Target sequence, the head-to-tail stopper from Planococcaceae: MSLRRLLIHSCTTVTPGQHIGETEYGKPIYKDVVKKNVPCRADLIQQTVTSDTYSTDSITKNMLFLGPDSLFDENTRFKEIRDKQGNVILEGSFVMEDSKPAYGKRRIHHHEITLKKESDSSG

Starting binder sequence, a minibinder of 76 residues: SYIEDKIAETRANLRMAESLFSLLTKVIAELERKLAAGEDVKETKRMLRIVRNNRRKTAEGIAELRRQLRKYLAMA

Predicted starting complex, target first:
């Protein structure tokens, strides 16, 4: 059984705004880098957070697992998060709240990304 | 070596699958609480069916990974 069989979903990543050149008039040209059909696993998680002395709180978050060679940065948007049949399982556009690599013997085995839903287009 | 690399890869996949199983178990517990409390009953039942099926498939994957690990360990 391989890592690919654990990554049962797909998504589209959009990393905005790479400077790729200039117009003939000297204005900069920026382009988004789009990757489609990126293997992933999106799961709702329940995390228990113990506050200082007196209480335990529960937090629900959307978690995204990505393969080791996935390209993303702090500006990447995650969209079209779908199952194998193409059904959207998480609606909308998401940004990375936090990222944690998980290591194998010699290299990163996968990435664990905590997703935050991007609000409206004002962002 | 090739076999040592396969052992390490299989262990990493197994750790991920076990972590996923644990996460899905926590989600099921919360959905069962919501159902008992009468919160969003229709949607909660729908989600429970999906998450329980995913956990079952993950458990099958764990069993396969454990068999695969034993096979490679015997070859080392």
């Amino acid at each position: 059984m391989s890592l690919r069989r654990l990554l049962i979903h797909s998504c589209t990543t959009v990393t905005p705004g790479q400077h790729i050149g200039e117009t003939e008039y000297g204005k900069p040209i920026y382009k988004d880098v789009v990757k489609k059909n990126v293997p992933c696993r999106a799961d709702l998680i329940q995390q228990t957070v113990t506050s200082d002395t007196y209480s335990t709180d529960s937090i629900t978050k959307n978690m995204l697992f990505l393969g080791p060679d996935s390209l993303f940065d702090e500006n990447t948007r995650f969209k079209e998060i779908r199952d194998k049949q193409g059904n959207v399982i998480l609606e909308g556009s998401f940004v990375m709240e936090d990222s944690k690599p998980a290591y194998g013997k010699r290299r990163i085995h996968h990435h664990e990304i905590t997703l935050k839903k991007e609000s409206d287009s004002s962002g | 070596s090739y076999i040592e690399d396969k052992i390490a890869e299989t262990r990493a996949n197994l750790r991920m699958a076990e972590s996923l199983f644990s996460l899905l178990t926590k989600v099921i517990a919360e959905l069962e609480r919501k159902l008992a409390a009468g919160e969003d009953v229709k949607e909660t039942k729908r989600m429970l069916r999906i998450v329980r099926n995913n956990r079952r498939k993950t458990a099958e994957g764990i069993a396969e990974l454990r068999r695969q690990l034993r096979k490679y360990l015997a070859m080392a």

The site combines the target's N-terminal region, including helical residues L3, R5 and L6, with a strand surface bearing R41, I45, F65, H109 and H110. Binder helix 1 makes most of the starting contacts. Its M16 lies among target L3, L6, F65, H109 and H110, its N13 forms hydrogen bonds alongside, and its L20 and L23 continue across the strands. Binder helix 2 meets the target's N-terminus through E64, L65 and Q68.

All structures and effects on binding described here come from computation, not from measurement. Each step makes one swap in the working design, the best variant so far, and is compared with it.

## Step 1: L20F

The L20F swap in binder helix 1 is predicted to be harmless, with no appreciable change from the start. Leucine rests against target R41 and F65, and phenylalanine keeps both while also reaching L6. The position appears to have room for a larger hydrophobic group without benefiting from it, and the working design keeps L20.

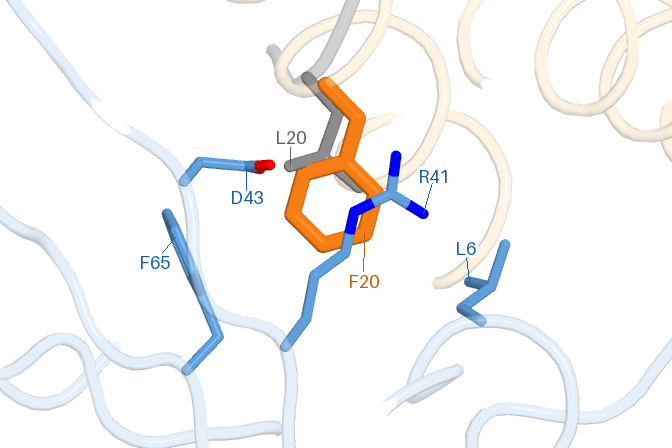
Binder swap L20F beside target L6, R41, D43 and F65, with the old side chain in gray, the new one in orange and target residues in blue. Throughout, dashed lines are the polar contacts of just the one model drawn; the description keeps to bonds found in a majority of the models.

## Step 2: E64L

In helix 2, E64L is predicted to be harmless but brings no advantage. Glutamate touches target M1 and forms a salt bridge with target R5, whereas the uncharged leucine keeps only the M1 contact. Elsewhere, binder T58 gains a hydrogen bond to target R41. Either the salt bridge contributes little or the new bond offsets its loss. E64 stays.

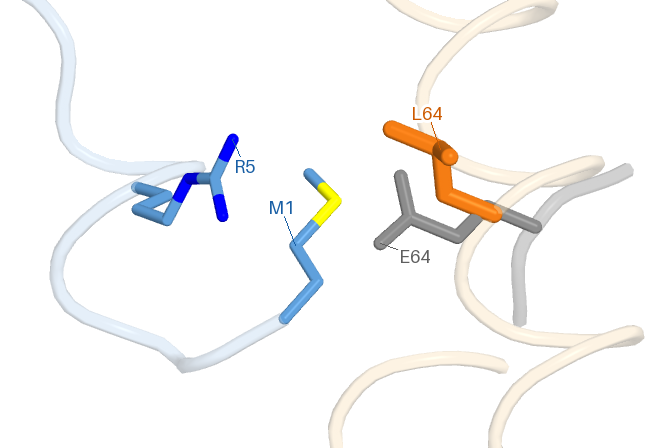
Binder swap E64L with target M1 and R5.

## Step 3: Q68V

Farther along helix 2, Q68V has an essentially neutral predicted effect. Valine cannot reproduce glutamine's hydrogen bond to the backbone of target M1 and makes no lasting contact of its own. The salt bridge from binder E64 to target R5 also disappears, while binder A17, L24 and V27 come against target L6, D43 and L44, respectively. These changes add up to no clear gain, and the swap is not adopted.

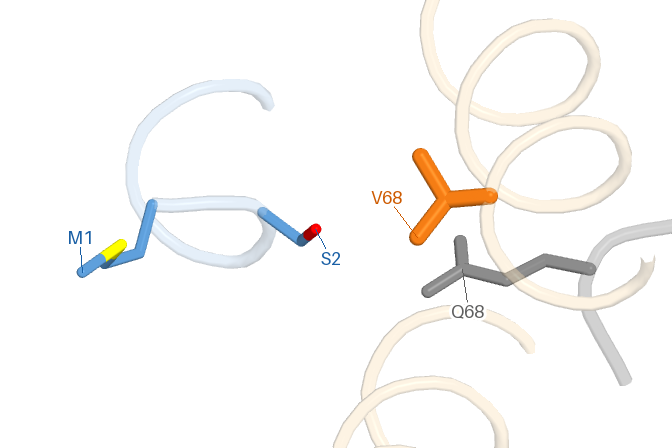
Binder swap Q68V near target M1 and S2.

## Step 4: A17W

The helix 1 swap A17W is predicted to be very harmful. Alanine only grazes target L6, and with tryptophan the binder can no longer be placed reliably, so its new contacts cannot be described. A plausible reading is that the helix passes too close to the target here to admit an indole ring. A lightly touching residue does not necessarily mark a cavity waiting to be filled. A17 is retained.

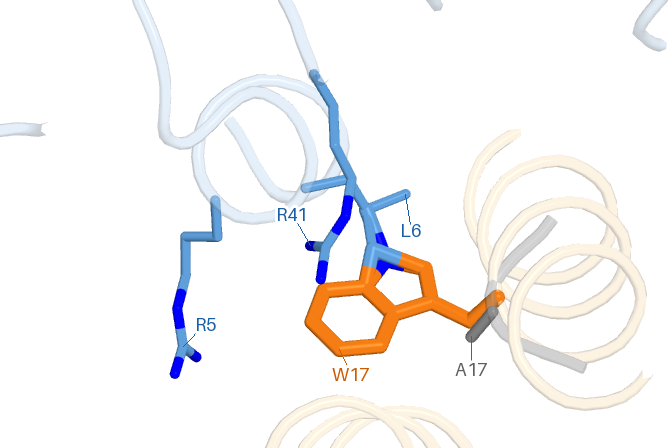
Binder swap A17W with target R5, L6 and R41.

## Step 5: Q68N

Shortening the helix 2 amide with Q68N is predicted to be harmless, and leaves the design about level. Asparagine, one methylene shorter than glutamine, loses the hydrogen bond to the target M1 backbone and merely brushes that residue. Together with Q68V, this suggests that the bond is dispensable. The starting sequence remains the working design.

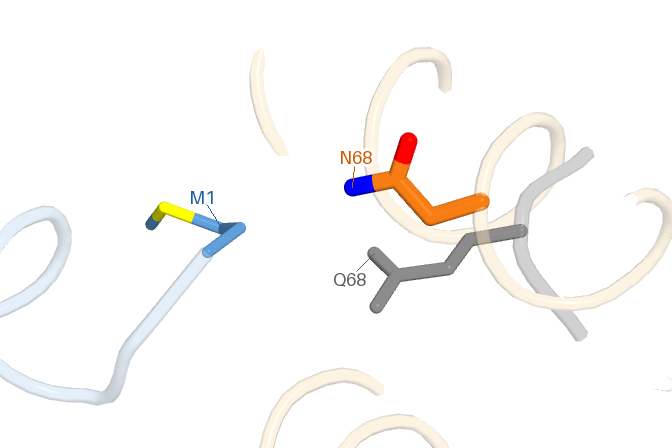
Binder swap Q68N next to target M1.

## Step 6: M47Q

M47Q, in helix 2, is predicted to be very helpful. Neither methionine nor glutamine holds a persistent contact with the target at this stage. The gains appear on helix 1, where binder A17 settles against target L6, L24 against target D43 and V27 against target L44.

The more polar side chain may influence how the helices sit on the target. However, the same contacts appear with Q68V without any benefit, so they do not by themselves explain the result. Q47 is carried forward in the working design.

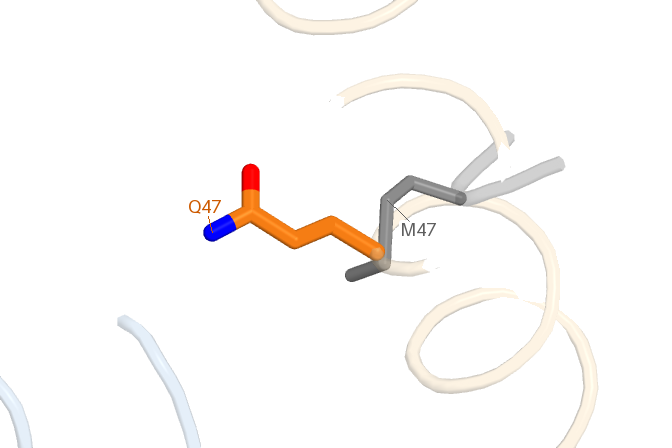
Binder swap M47Q, with no target residue near enough to be drawn.

## Step 7: D5P

Near the beginning of helix 1, D5P is predicted to be harmless, with little net change. Aspartate forms salt bridges with target K105 and R106, whereas proline has no stable partner, and binder A8 also loses its contact with target K105. This charged edge of the site therefore seems to add little. Proline usually disrupts helices, but may be tolerated this close to the N-terminus. The working design keeps D5.

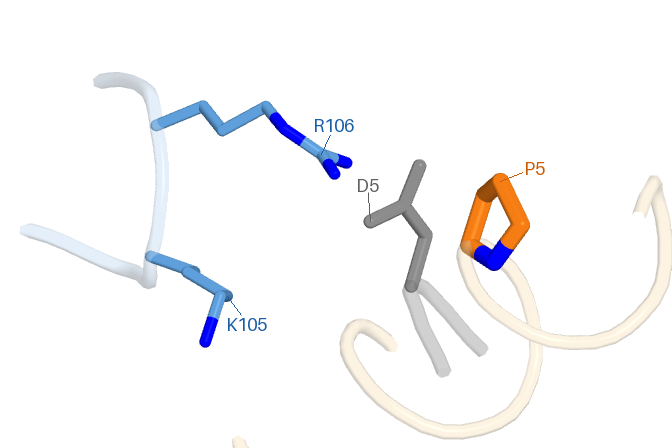
Binder swap D5P with target K105 and R106.

## Step 8: N13I

A strongly harmful effect is predicted for N13I in helix 1. In the working design, asparagine forms a hydrogen bond with target H109, and the isoleucine variant has no dependable binding geometry. Isoleucine is of broadly similar size, but it is β-branched and its side chain cannot form hydrogen bonds. The result suggests a need for a compact polar group beside the histidine, and N13 stays.

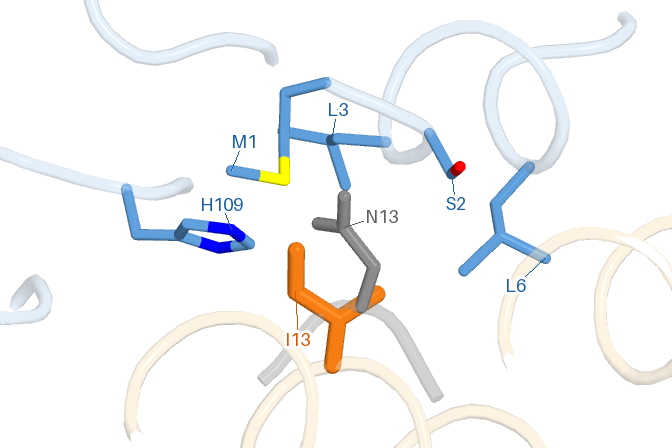
Binder swap N13I among target M1, S2, L3, L6 and H109.

## Step 9: V27L

V27L, later in helix 1, is predicted to be harmful. Valine lies against both target L44 and I45, while leucine touches only I45 and the binder shifts on the target. Binder R15 gains a hydrogen bond to the backbone of target Y103, but binder E30 leaves target Q46, and binder N54 loses its hydrogen bonds to target H9 and D43.

The longer side chain probably fits poorly where valine sits, so that one added carbon disturbs contacts on both helices. V27 is kept.

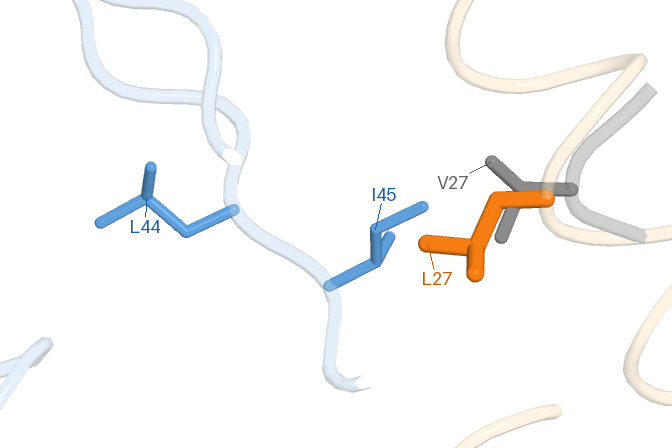
Binder swap V27L with target L44 and I45, the old binder superimposed on the new pose.

## Step 10: I50V

Trimming a helix 2 side chain with I50V is predicted to be harmful. Isoleucine reaches I89 in a target loop, and the shorter valine makes no sustained contact. Also lost are the packing of binder A17 on target L6, that of binder K57 on target I8, and the hydrogen bond from binder N54 to target H9. The reach of isoleucine may help seat this part of helix 2, and the working design retains it.

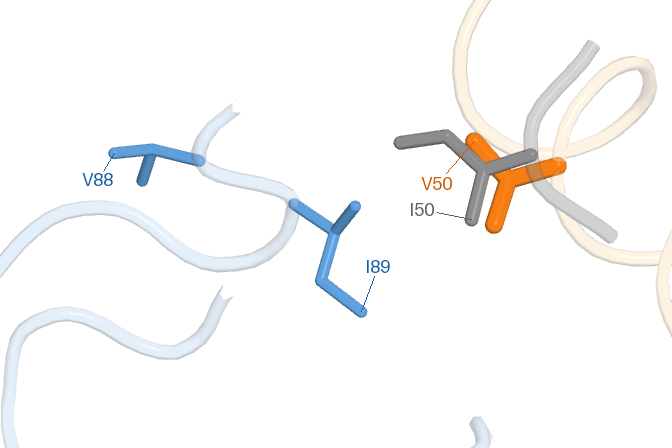
Binder swap I50V beside target V88 and I89.

## Step 11: G61W

For G61W, in helix 2, the predicted effect is harmful. Glycine has only a marginal contact with target M1, whereas tryptophan spreads over target M1, L6 and I8. At the same time, binder A17 parts from target L6, and binder N54 no longer bonds to target H9 or D43. The ring may act as a wedge, gaining local packing at the expense of the fit elsewhere. G61 remains.

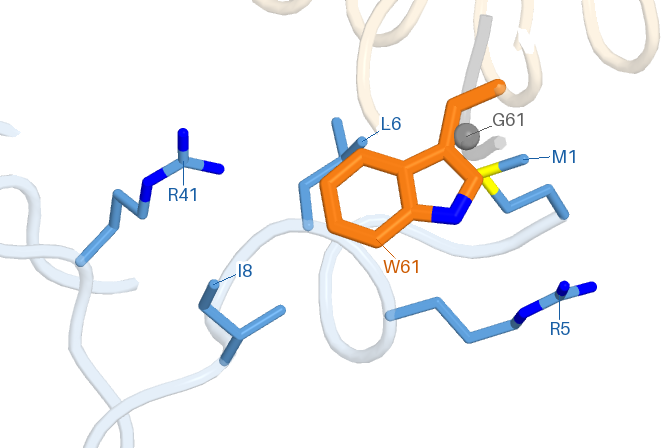
Binder swap G61W with target M1, R5, L6, I8 and R41.

## Step 12: M16Q

The M16Q swap in helix 1 is predicted to be severely harmful. Methionine occupies the pocket formed by target L3, L6, F65, H109 and H110, and with glutamine no trustworthy arrangement of the complex emerges. The two side chains are similar in length, which points to polarity as the cause. Burying an amide against leucine and phenylalanine would strip it of water with little in return. The swap is discarded.

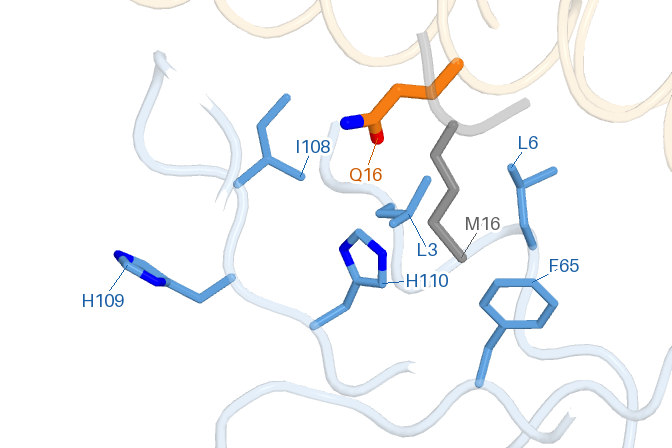
Binder swap M16Q among target L3, L6, F65, I108, H109 and H110.

## Step 13: L65V

On helix 2, L65V is predicted to be harmful. Leucine packs against target M1, and valine fails to maintain that contact, with no other contact changing. Lost hydrophobic packing is the simplest inference, although valine's lower helix propensity could contribute. The working design keeps L65.

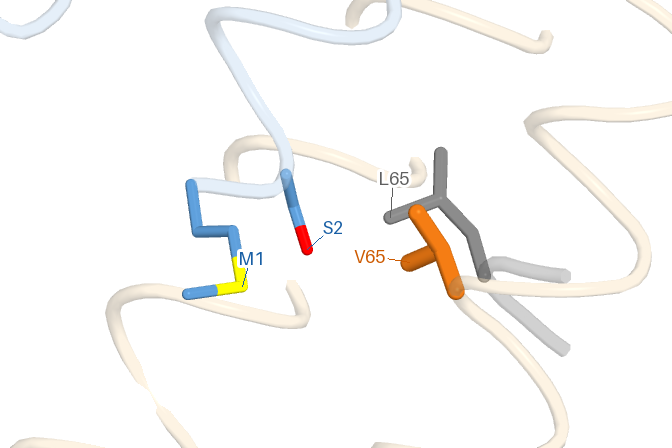
Binder swap L65V near target M1 and S2.

## Step 14: M16F

Placing an aromatic ring in helix 1 with M16F is predicted to be highly helpful. Phenylalanine touches the same target residues as methionine, namely L3, L6, F65, H109 and H110, so the gain does not come from new partners. The larger, more rigid ring probably fills the pocket better and suits its leucine and aromatic walls. This agrees with M16Q in indicating a preference for nonpolar bulk. F16 joins Q47 in the working design.

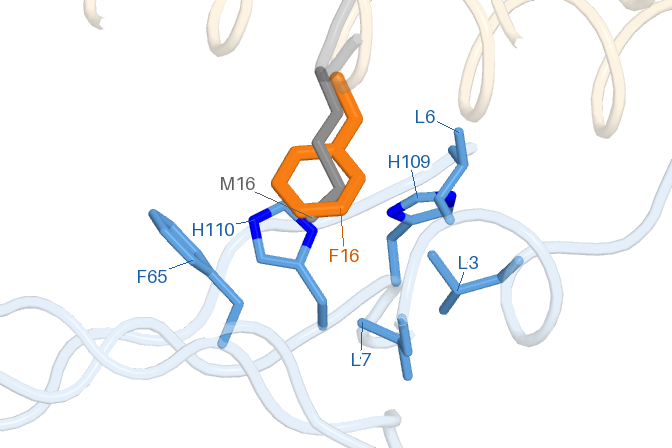
Binder swap M16F among target L3, L6, L7, F65, H109 and H110.

## Step 15: A12E

A12E, one turn earlier in helix 1, is predicted to be harmless and offers no clear gain. Alanine sits against target H109, while glutamate instead touches target G104 and forms a hydrogen bond to the K105 backbone in the same loop. Binder N13 and N54 gain packing on target S2 and I8, respectively.

Against this, binder L23 leaves target I45, and binder N13 and Q68 lose their hydrogen bonds to the target M1 backbone. The gains and losses appear to balance, and A12 stays.

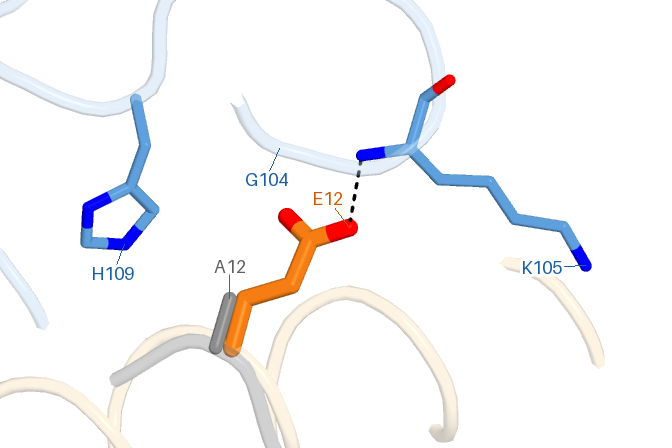
Binder swap A12E with target G104, K105 and H109.

## Step 16: N13Y

The N13Y swap in helix 1 is predicted to be very harmful. Asparagine here forms hydrogen bonds to target H109 and the target M1 backbone. Tyrosine exchanges these for packing on target S2, L3 and H109, and binder F16 loses its own contact with H109.

The ring may crowd the neighbouring pocket, but the smaller isoleucine also fares badly, so loss of the well-placed amide is the likelier common cause. Since A12E gives up the M1 bond at no net cost, the bond to H109 seems the more important. N13 is retained.

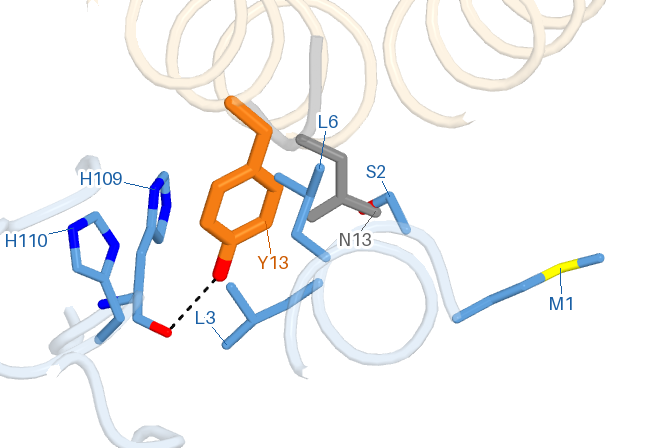
Binder swap N13Y among target M1, S2, L3, L6, H109 and H110.

## Step 17: E30F

Toward the far end of helix 1, E30F is predicted to be helpful. Glutamate touches only target Q46, and phenylalanine keeps that contact while extending to S58 and T60 on the target's strand surface. Although these residues are polar, they are uncharged and offer carbon surfaces, which a flat ring can plausibly cover better than a carboxylate. F30 enters the working design.

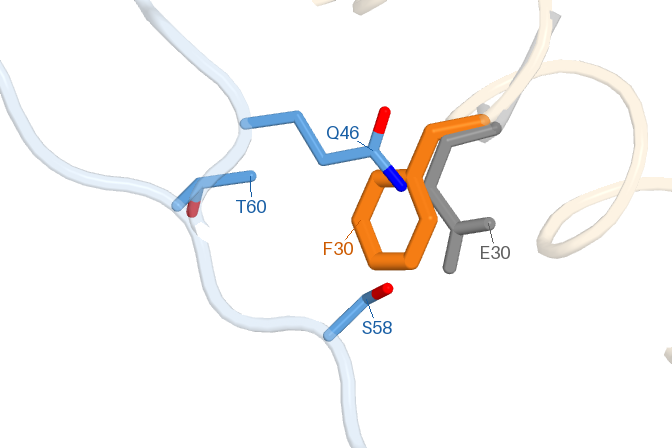
Binder swap E30F with target Q46, S58 and T60.

## The final design

The best design overall carries M47Q, M16F and E30F. It is predicted to bind far better than the start, and its interface is modelled with confidence.

Final binder sequence: SYIEDKIAETRANLRFAESLFSLLTKVIAFLERKLAAGEDVKETKRQLRIVRNNRRKTAEGIAELRRQLRKYLAMA

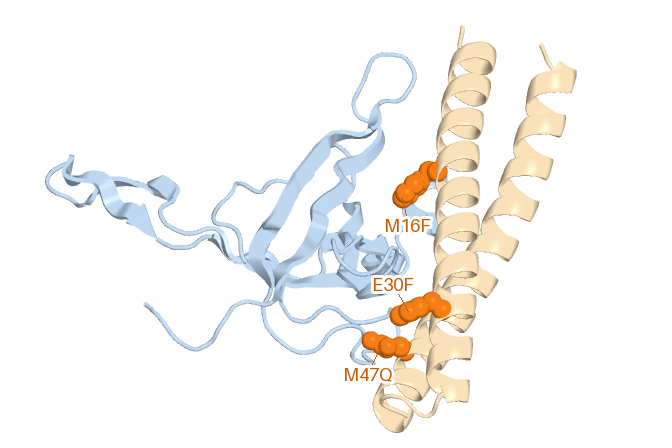
The whole final complex, with the target in pale blue, the binder in pale orange and the side chains that differ from the start as orange spheres.

## What the target wants from a binder

The predictions favor an interface centred on binder positions 16 and 13. Position 16 needs a large nonpolar side chain for the pocket of target L3, L6, F65, H109 and H110, with phenylalanine well ahead of methionine and glutamine far behind. Position 13 does best as asparagine, bonded to target H109, and neither isoleucine nor tyrosine can stand in for it.

Around this centre, the predictions favor side chains matched to the available space. On helix 1 these are leucine or phenylalanine at 20, valine at 27 against target L44 and I45, and phenylalanine at 30 over target Q46, S58 and T60. On helix 2, isoleucine at 50, which reaches target I89, and leucine at 65 are each preferred to valine. Glutamine is strongly preferred to methionine at 47 and touches target L44 in the final model, although the source of its benefit is unclear. Binder N54 is never swapped, but its hydrogen bond to target H9, and sometimes that to D43, is lost in several harmful steps, so both look worth preserving.

The salt bridges of binder D5 and E64 and the hydrogen bond of Q68 can each be given up at little predicted cost, and position 12 accepts glutamate as well as alanine. The changes to avoid, according to the predictions, are a polar amide at 16, loss of the amide at 13, tryptophan in place of the small residues at 17 and 61, a longer side chain at 27, and shorter ones at 50 and 65.